The target is a putative superoxide dismutase from Weeksellaceae.

Target sequence: MKKIKFLFTVMAVFFMSQVVSAQTSEWKEKTEFHKVMSQTFHPAEEGNFAPIKSRIDEMETKAVAFKNSEIPADFGNKDAIKKSLKKLVKETKAFNKKIKSGASDEALKNDFMALHDTFHTIVGLCKAEDEHEH

Starting nanobody, numbered sequentially along the chain: QVQLQESGGGLVQAGGSLRLSCVASGRISSSDLSVWFRQAPGKERKFVAAIAGGSIIYAESVKGRFTISRDNAKNTVHLQMNSLKPEDTAVYYCHSWSRDTDKNYWGKGTQVTVSS

A model of the two together, with the target as the first chain:
């Protein structure tokens, strides 16, 4: 029993280590921003803006960290990704100001949708074929 | 499966205008990414413009001269190219990334030639 439990634990740790290593080869700051975006945008789609109102400062911090991070070397479209990251930060800061000014949920909806679209532009550019030949 | 068909390329004098269209044969969501790329002879393919929903970006070399737009009812993305210059001469490629299926689609390209 101890040998079987030890072997299962070693196999589980090895498997989890390989899964984490594969995931950590991704862009950490993109993953962190995506988490805040998904956790705040999904509630807003259902009419609940309380999560984004409480977490907009966190989202802005993550957007700035994302923009300032190094684009992984094997990504194409780096110029387009950099432009989209500048746009993401600008839109996140503008959205933060609008929340702080007391804008209604209806007034916030289109801006939050535009911000979400900007993030998906970045995701799509990461998945598009890079600048190498066709 | 989605197929992309570009049209509107051709020969135009410098300072002129062209409108490129990219028609998708399959369903495309308004939130999907659509991109125009271009490739000049002997050079790498370069980003021109992208649209996803209401989010639009341009390469610096075309900003203020080119306009990307989407007609969701017609599954069509347009590139209006104004004030064309000889350096805009390239094959223009339409690209789409479907968020829901994580699939990339490419058109075969349309030639744009700007004479001086």

Every structure and binding outcome here is a prediction from modeled interfaces, not a measurement.

The starting nanobody is the first template. Its Leu33, in CDR1, rests against target Thr121, Gly124 and Leu125, and its Gly54, in CDR2, makes a backbone hydrogen bond to target Asp117. What happens with L33N and G54F together?

Computed binding goes down. Phe54 keeps the backbone bond, but Asn33 packs only against Gly124. A polar amide probably suits this largely nonpolar patch less than leucine does, though either replacement could be responsible.

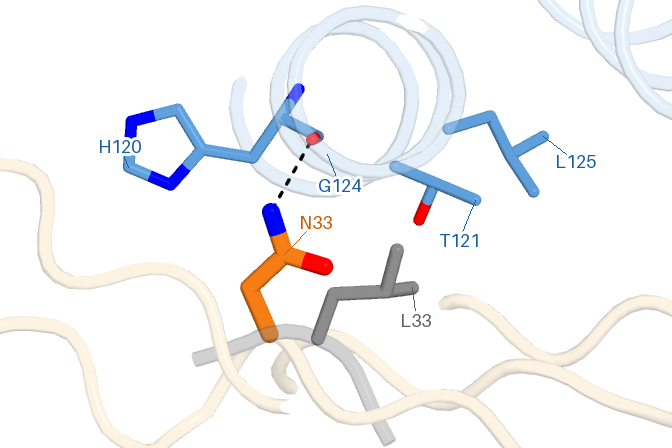
L33N beside target His120, Thr121, Gly124 and Leu125, with the old side chain gray, the new one orange and target residues blue. In every panel, a dashed line is a polar contact in that particular model; some don't hold up in repeat predictions, and the text doesn't count them.

Ser55, in CDR2, touches target Asp117 and hydrogen-bonds to Thr118. How does S55D fare alongside L33F, which replaces the leucine on target Thr121, Gly124 and Leu125?

Computed binding goes down sharply. The variant cannot be placed reliably on the target, so its contacts are unknown. Asp55 might repel target Asp117, and Phe33 might crowd the helix.

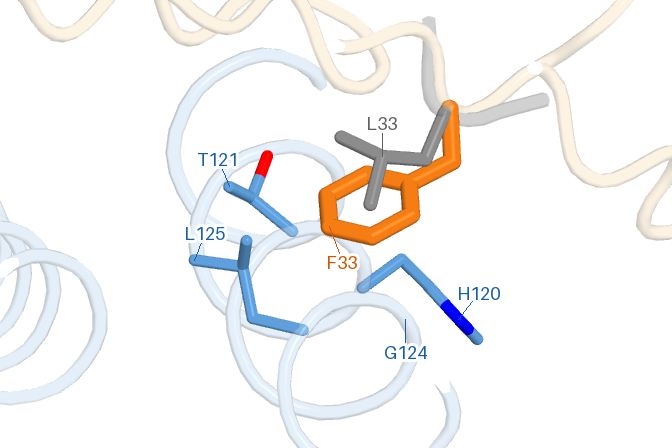
L33F near target His120, Thr121, Gly124 and Leu125, with the variant overlaid on the template's pose.

Val35, in CDR1, only grazes target Leu125. What does V35L do?

The replacement sends computed binding down. Leu35 is just as marginal a partner for Leu125, so the contacts do not explain the drop.

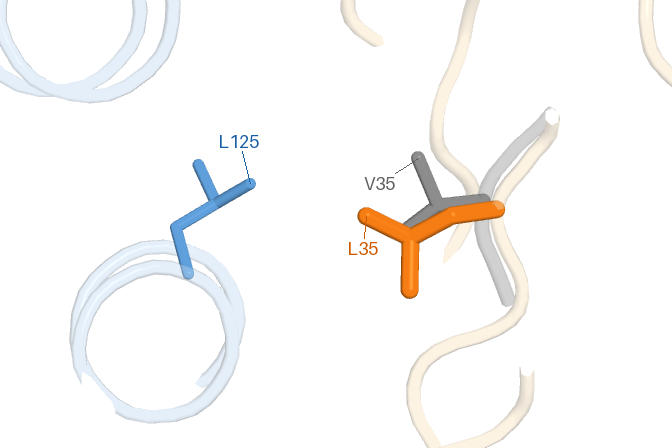
V35L beside target Leu125.

In CDR3, His95 sits against target Ala128, while Trp97 covers target Val123, Gly124 and Lys127. What follows from H95Y with W97R?

Computed binding goes up, and this variant becomes the template. Tyr95 still packs against Ala128. Arg97 loses Val123 and brings a positive charge near Lys127, which also loses its salt bridge to nanobody Asp102. Those changes look unfavorable, making tyrosine the likelier benefit, but the pair cannot establish that.

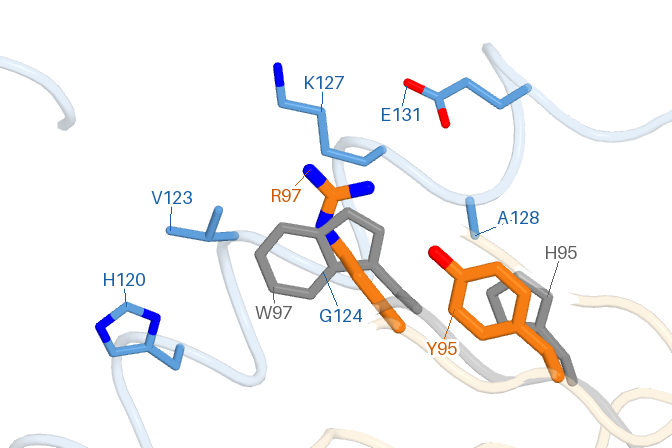
H95Y and W97R with target His120, Val123, Gly124, Lys127, Ala128 and Glu131.

Ala52, in CDR2, lies at the edge of contact with target Asp117 and Thr121. How does A52L change things?

Up goes computed binding, and Leu52 joins the template. It packs against target Asp117 and His120, probably filling space that alanine leaves empty. Elsewhere, nanobody Arg45 gains a salt bridge to target Asp130, and nanobody Lys63 no longer sits near the like-charged target Lys83.

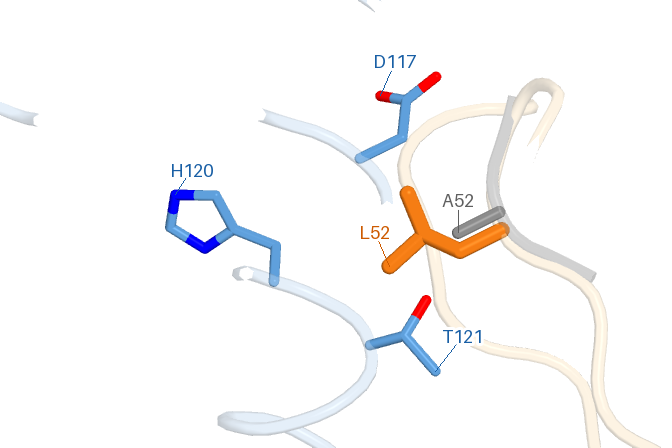
A52L beside target Asp117, His120 and Thr121.

Leu52 now lies on target Asp117 and His120, and neighboring Gly53 just brushes Asp117. What is the effect of L52F with G53K?

Computed binding goes a long way down. Phe52 keeps leucine's partners and Lys53 packs against Asp117 without a salt bridge, but framework Trp106 loses target Glu129 and Asp130. Extra bulk in CDR2, or the loss of glycine's flexibility, may shift how the nanobody sits.

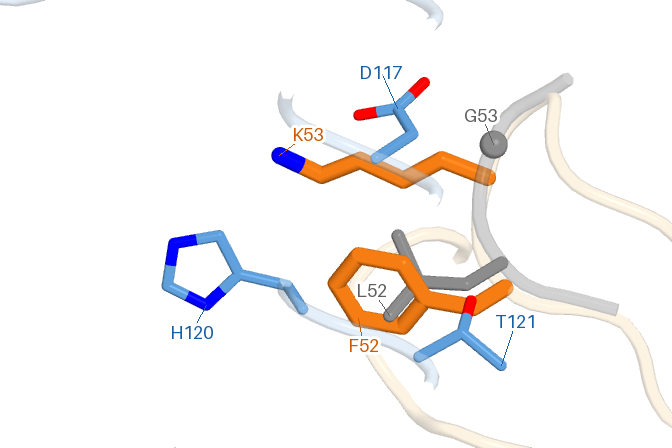
L52F and G53K beside target Asp117, His120 and Thr121.

The template's Arg97 touches target Gly124 and Lys127, close to the lysine's positive charge. What comes of R97W?

Computed binding holds about level, so the template keeps Arg97. Trp97 spans target His120, Val123, Gly124 and Lys127, and Tyr95 gains hydrogen bonds to the backbone of target Gly124 and Ala128. Nanobody Arg45 loses a hydrogen bond to target His132, perhaps offsetting this. With arginine and tryptophan performing alike, the earlier gain probably came from H95Y.

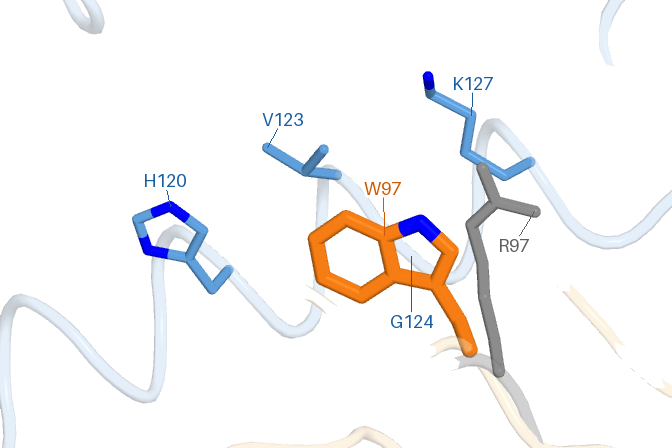
R97W with target His120, Val123, Gly124 and Lys127.

Gly54 bonds through its backbone to target Asp117, and Arg97 still touches target Gly124 and Lys127. What if G54R accompanies R97W?

This pair takes computed binding up, and both replacements enter the template. Trp97 and Tyr95 make the same contacts as with R97W alone, and nanobody Arg99 adds a hydrogen bond to target His116. Since R97W alone is neutral, Arg54 appears to make the difference, at least in this combination. It shows only the existing backbone bond, so attraction to the acidic Asp117 is a possible explanation, without a modeled salt bridge to support it.

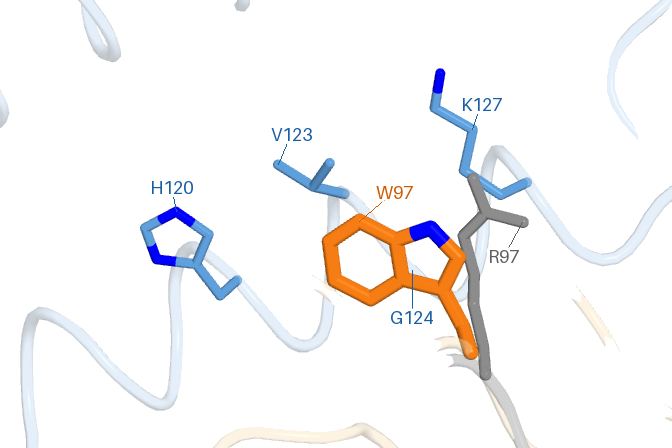
R97W with target His120, Val123, Gly124 and Lys127, in the variant that also carries G54R.

Tyr58, in CDR2, makes only glancing contact with target Lys83. Where does Y58R leave the design?

There is little change in computed binding, and Tyr58 stays. Arg58 hardly meets Lys83 either, suggesting a peripheral position. Nanobody Arg99 loses its hydrogen bonds to target His116 and His120 at no evident net cost.

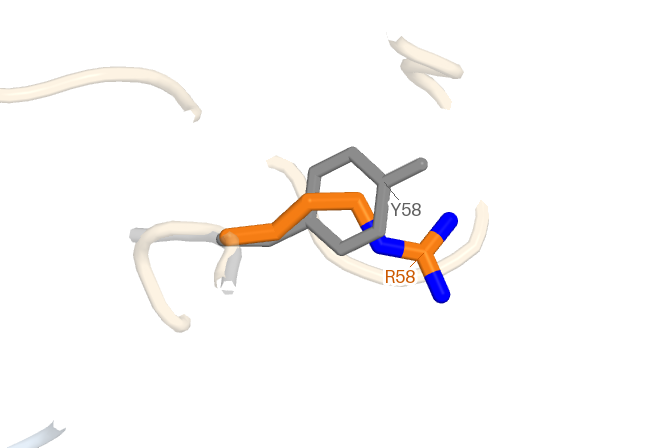
Y58R, with no target residue close enough to be drawn.

Tyr95 packs against target Ala128 and hydrogen-bonds to the backbone of Gly124 and Ala128, while Leu52 meets target Asp117 and His120. How do L52F and Y95D perform together?

They bring computed binding down. Phe52 adds contact with target Thr121, but Asp95 loses the hydrogen bonds and scarcely reaches Ala128. Aspartate is probably too short to stand in for tyrosine, although phenylalanine may share the blame.

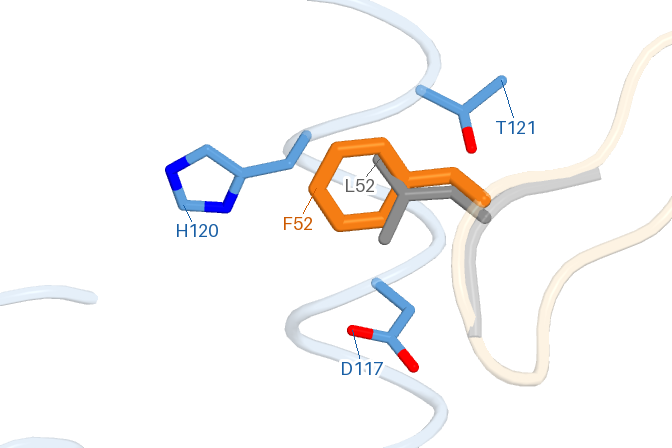
L52F beside target Asp117, His120 and Thr121.

Arg54 has its backbone bond to target Asp117, and Asn104, in CDR3, hydrogen-bonds to the backbone of target Lys127. What results from R54H with N104W?

For this variant, computed binding goes down. His54 keeps the backbone bond and adds contact with target Ala114, while Trp104 packs against Lys127 without hydrogen bonding. Nanobody Arg99 also loses its bond to target His120. The new packing may not repay the lost polar bonds and arginine's charge.

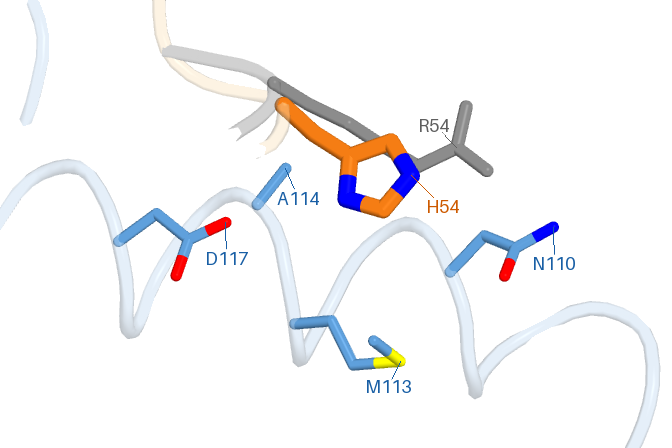
R54H near target Asn110, Met113, Ala114 and Asp117.

Trp97 stretches across target His120, Val123, Gly124 and Lys127. Arg99, also in CDR3, packs against target His120 and hydrogen-bonds to it and His116. What do W97H and R99T do together?

Down goes computed binding. His97 retains only Gly124 and Lys127, and Thr99 touches His120 without either hydrogen bond. Both side chains are smaller and probably cover the helix less well, but their separate effects are unknown.

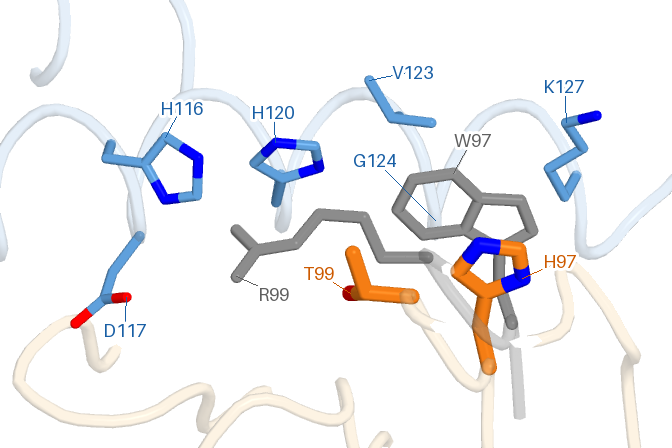
W97H and R99T with target His116, Asp117, His120, Val123, Gly124 and Lys127.

Tyr58 remains on the fringe of target Lys83. How does the design respond to Y58A?

Computed binding stays about the same, as does the template. Ala58 is equally marginal to Lys83. With tyrosine, arginine and alanine all performing similarly, this side chain seems to contribute little.

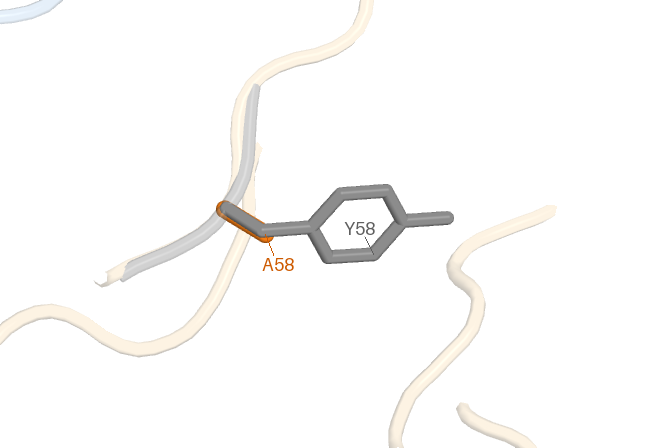
Y58A, with no target residue within drawing range.

Val35 skims target Leu125, and Tyr95 engages target Gly124 and Ala128. What is the outcome of V35I with Y95P?

The pair moves computed binding down. Ile35 only brushes Leu125 and Ala128, and Pro95 makes no consistent target contact. As with Y95D, nanobody Trp97, Arg99 and Trp106 also lose contacts, hinting that tyrosine helps position its neighbors. Ile35 may add to the cost, since leucine there is unfavorable alone.

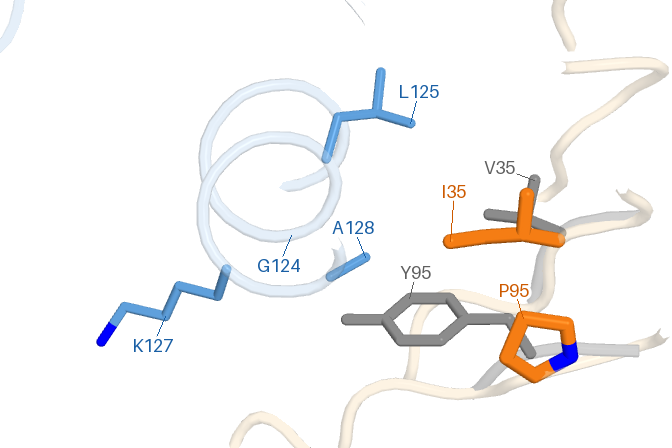
V35I and Y95P with target Gly124, Leu125, Lys127 and Ala128.

Leu52 rests on target Asp117 and His120, while Ser55 touches target Asp117 and Thr118 and hydrogen-bonds to the latter. What happens with L52T and S55T?

Computed binding goes down despite new hydrogen bonds. Thr52 bonds to target Thr121 but loses His120. Thr55 keeps serine's contacts, reaches target Lys87 and adds a bond to the Thr118 backbone. Leucine's nonpolar packing may be worth more than these additions, in keeping with its advantage over alanine, though neither threonine is tested alone.

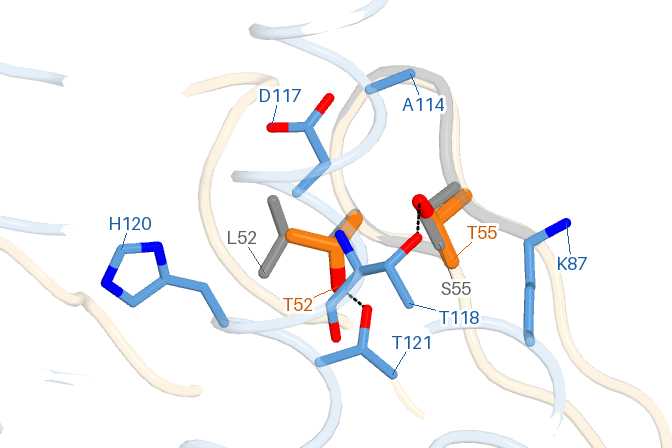
L52T and S55T with target Lys87, Ala114, Asp117, Thr118, His120 and Thr121.

Ala59, in CDR2, lightly touches target Lys83, and Arg99 engages target His116 and His120. How does A59V with R99D turn out?

With these replacements, computed binding goes down. Val59 has no persistent target contact. Asp99 keeps a hydrogen bond to His120 but loses the packing there and the bond to His116, and nanobody Trp97 also slips off His120. A short, negative side chain near target Asp117 is a plausible cause, though Val59 may contribute.

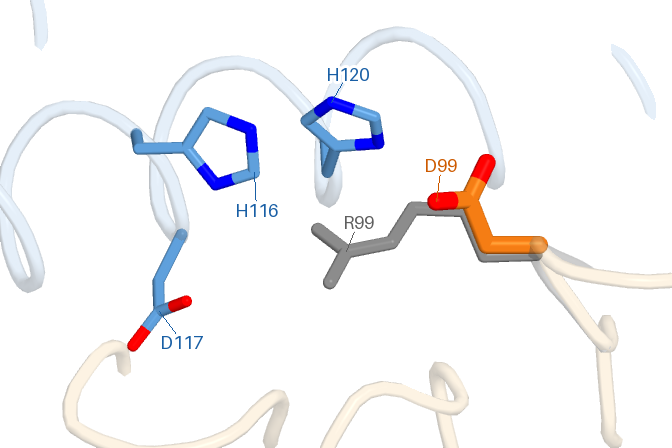
R99D beside target His116, Asp117 and His120.

The best design overall is the template carrying A52L, G54R and H95Y, with Trp97 restored. Its computed binding is far above that of the starting nanobody, and its interface is predicted with confidence.

Final sequence: QVQLQESGGGLVQAGGSLRLSCVASGRISSSDLSVWFRQAPGKERKFVAAILGRSIIYAESVKGRFTISRDNAKNTVHLQMNSLKPEDTAVYYCYSWSRDTDKNYWGKGTQVTVSS

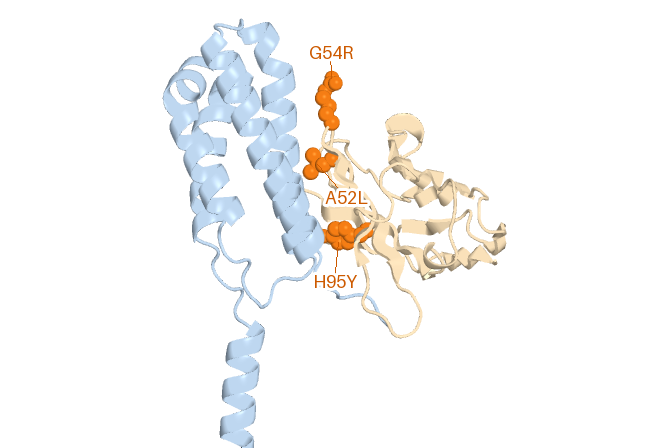
The whole final complex, with the target pale blue, the nanobody pale orange and side chains that differ from the start as orange spheres.

The predictions favor a binder that covers the target's helical face from His116 to Ala128. Nanobody position 52 suits a medium nonpolar side chain, leucine, against target Asp117 and His120. Position 95 suits tyrosine, which packs against target Ala128 and bonds to the helix backbone. Arginine is favored at 54, near target Asp117, and long or broad side chains at 97 and 99: tryptophan or arginine at 97, and arginine at 99.

Around these, the favored design keeps Leu33 on target Thr121, Gly124 and Leu125, Ser55 bonded to target Thr118, and Asn104 bonded to the backbone of target Lys127. Nanobody Arg45, Glu60 and Asp102 form salt bridges with target Asp130, Lys83 and Lys127 respectively, though none is tested directly. Position 58 tolerates varied side chains.

The predictions argue against leucine at 35. Less certainly, because these replacements come in pairs, they disfavor asparagine or phenylalanine at 33, extra bulk at 52 and 53, acidic side chains near target Asp117, and shorter residues at 95, 97 and 99.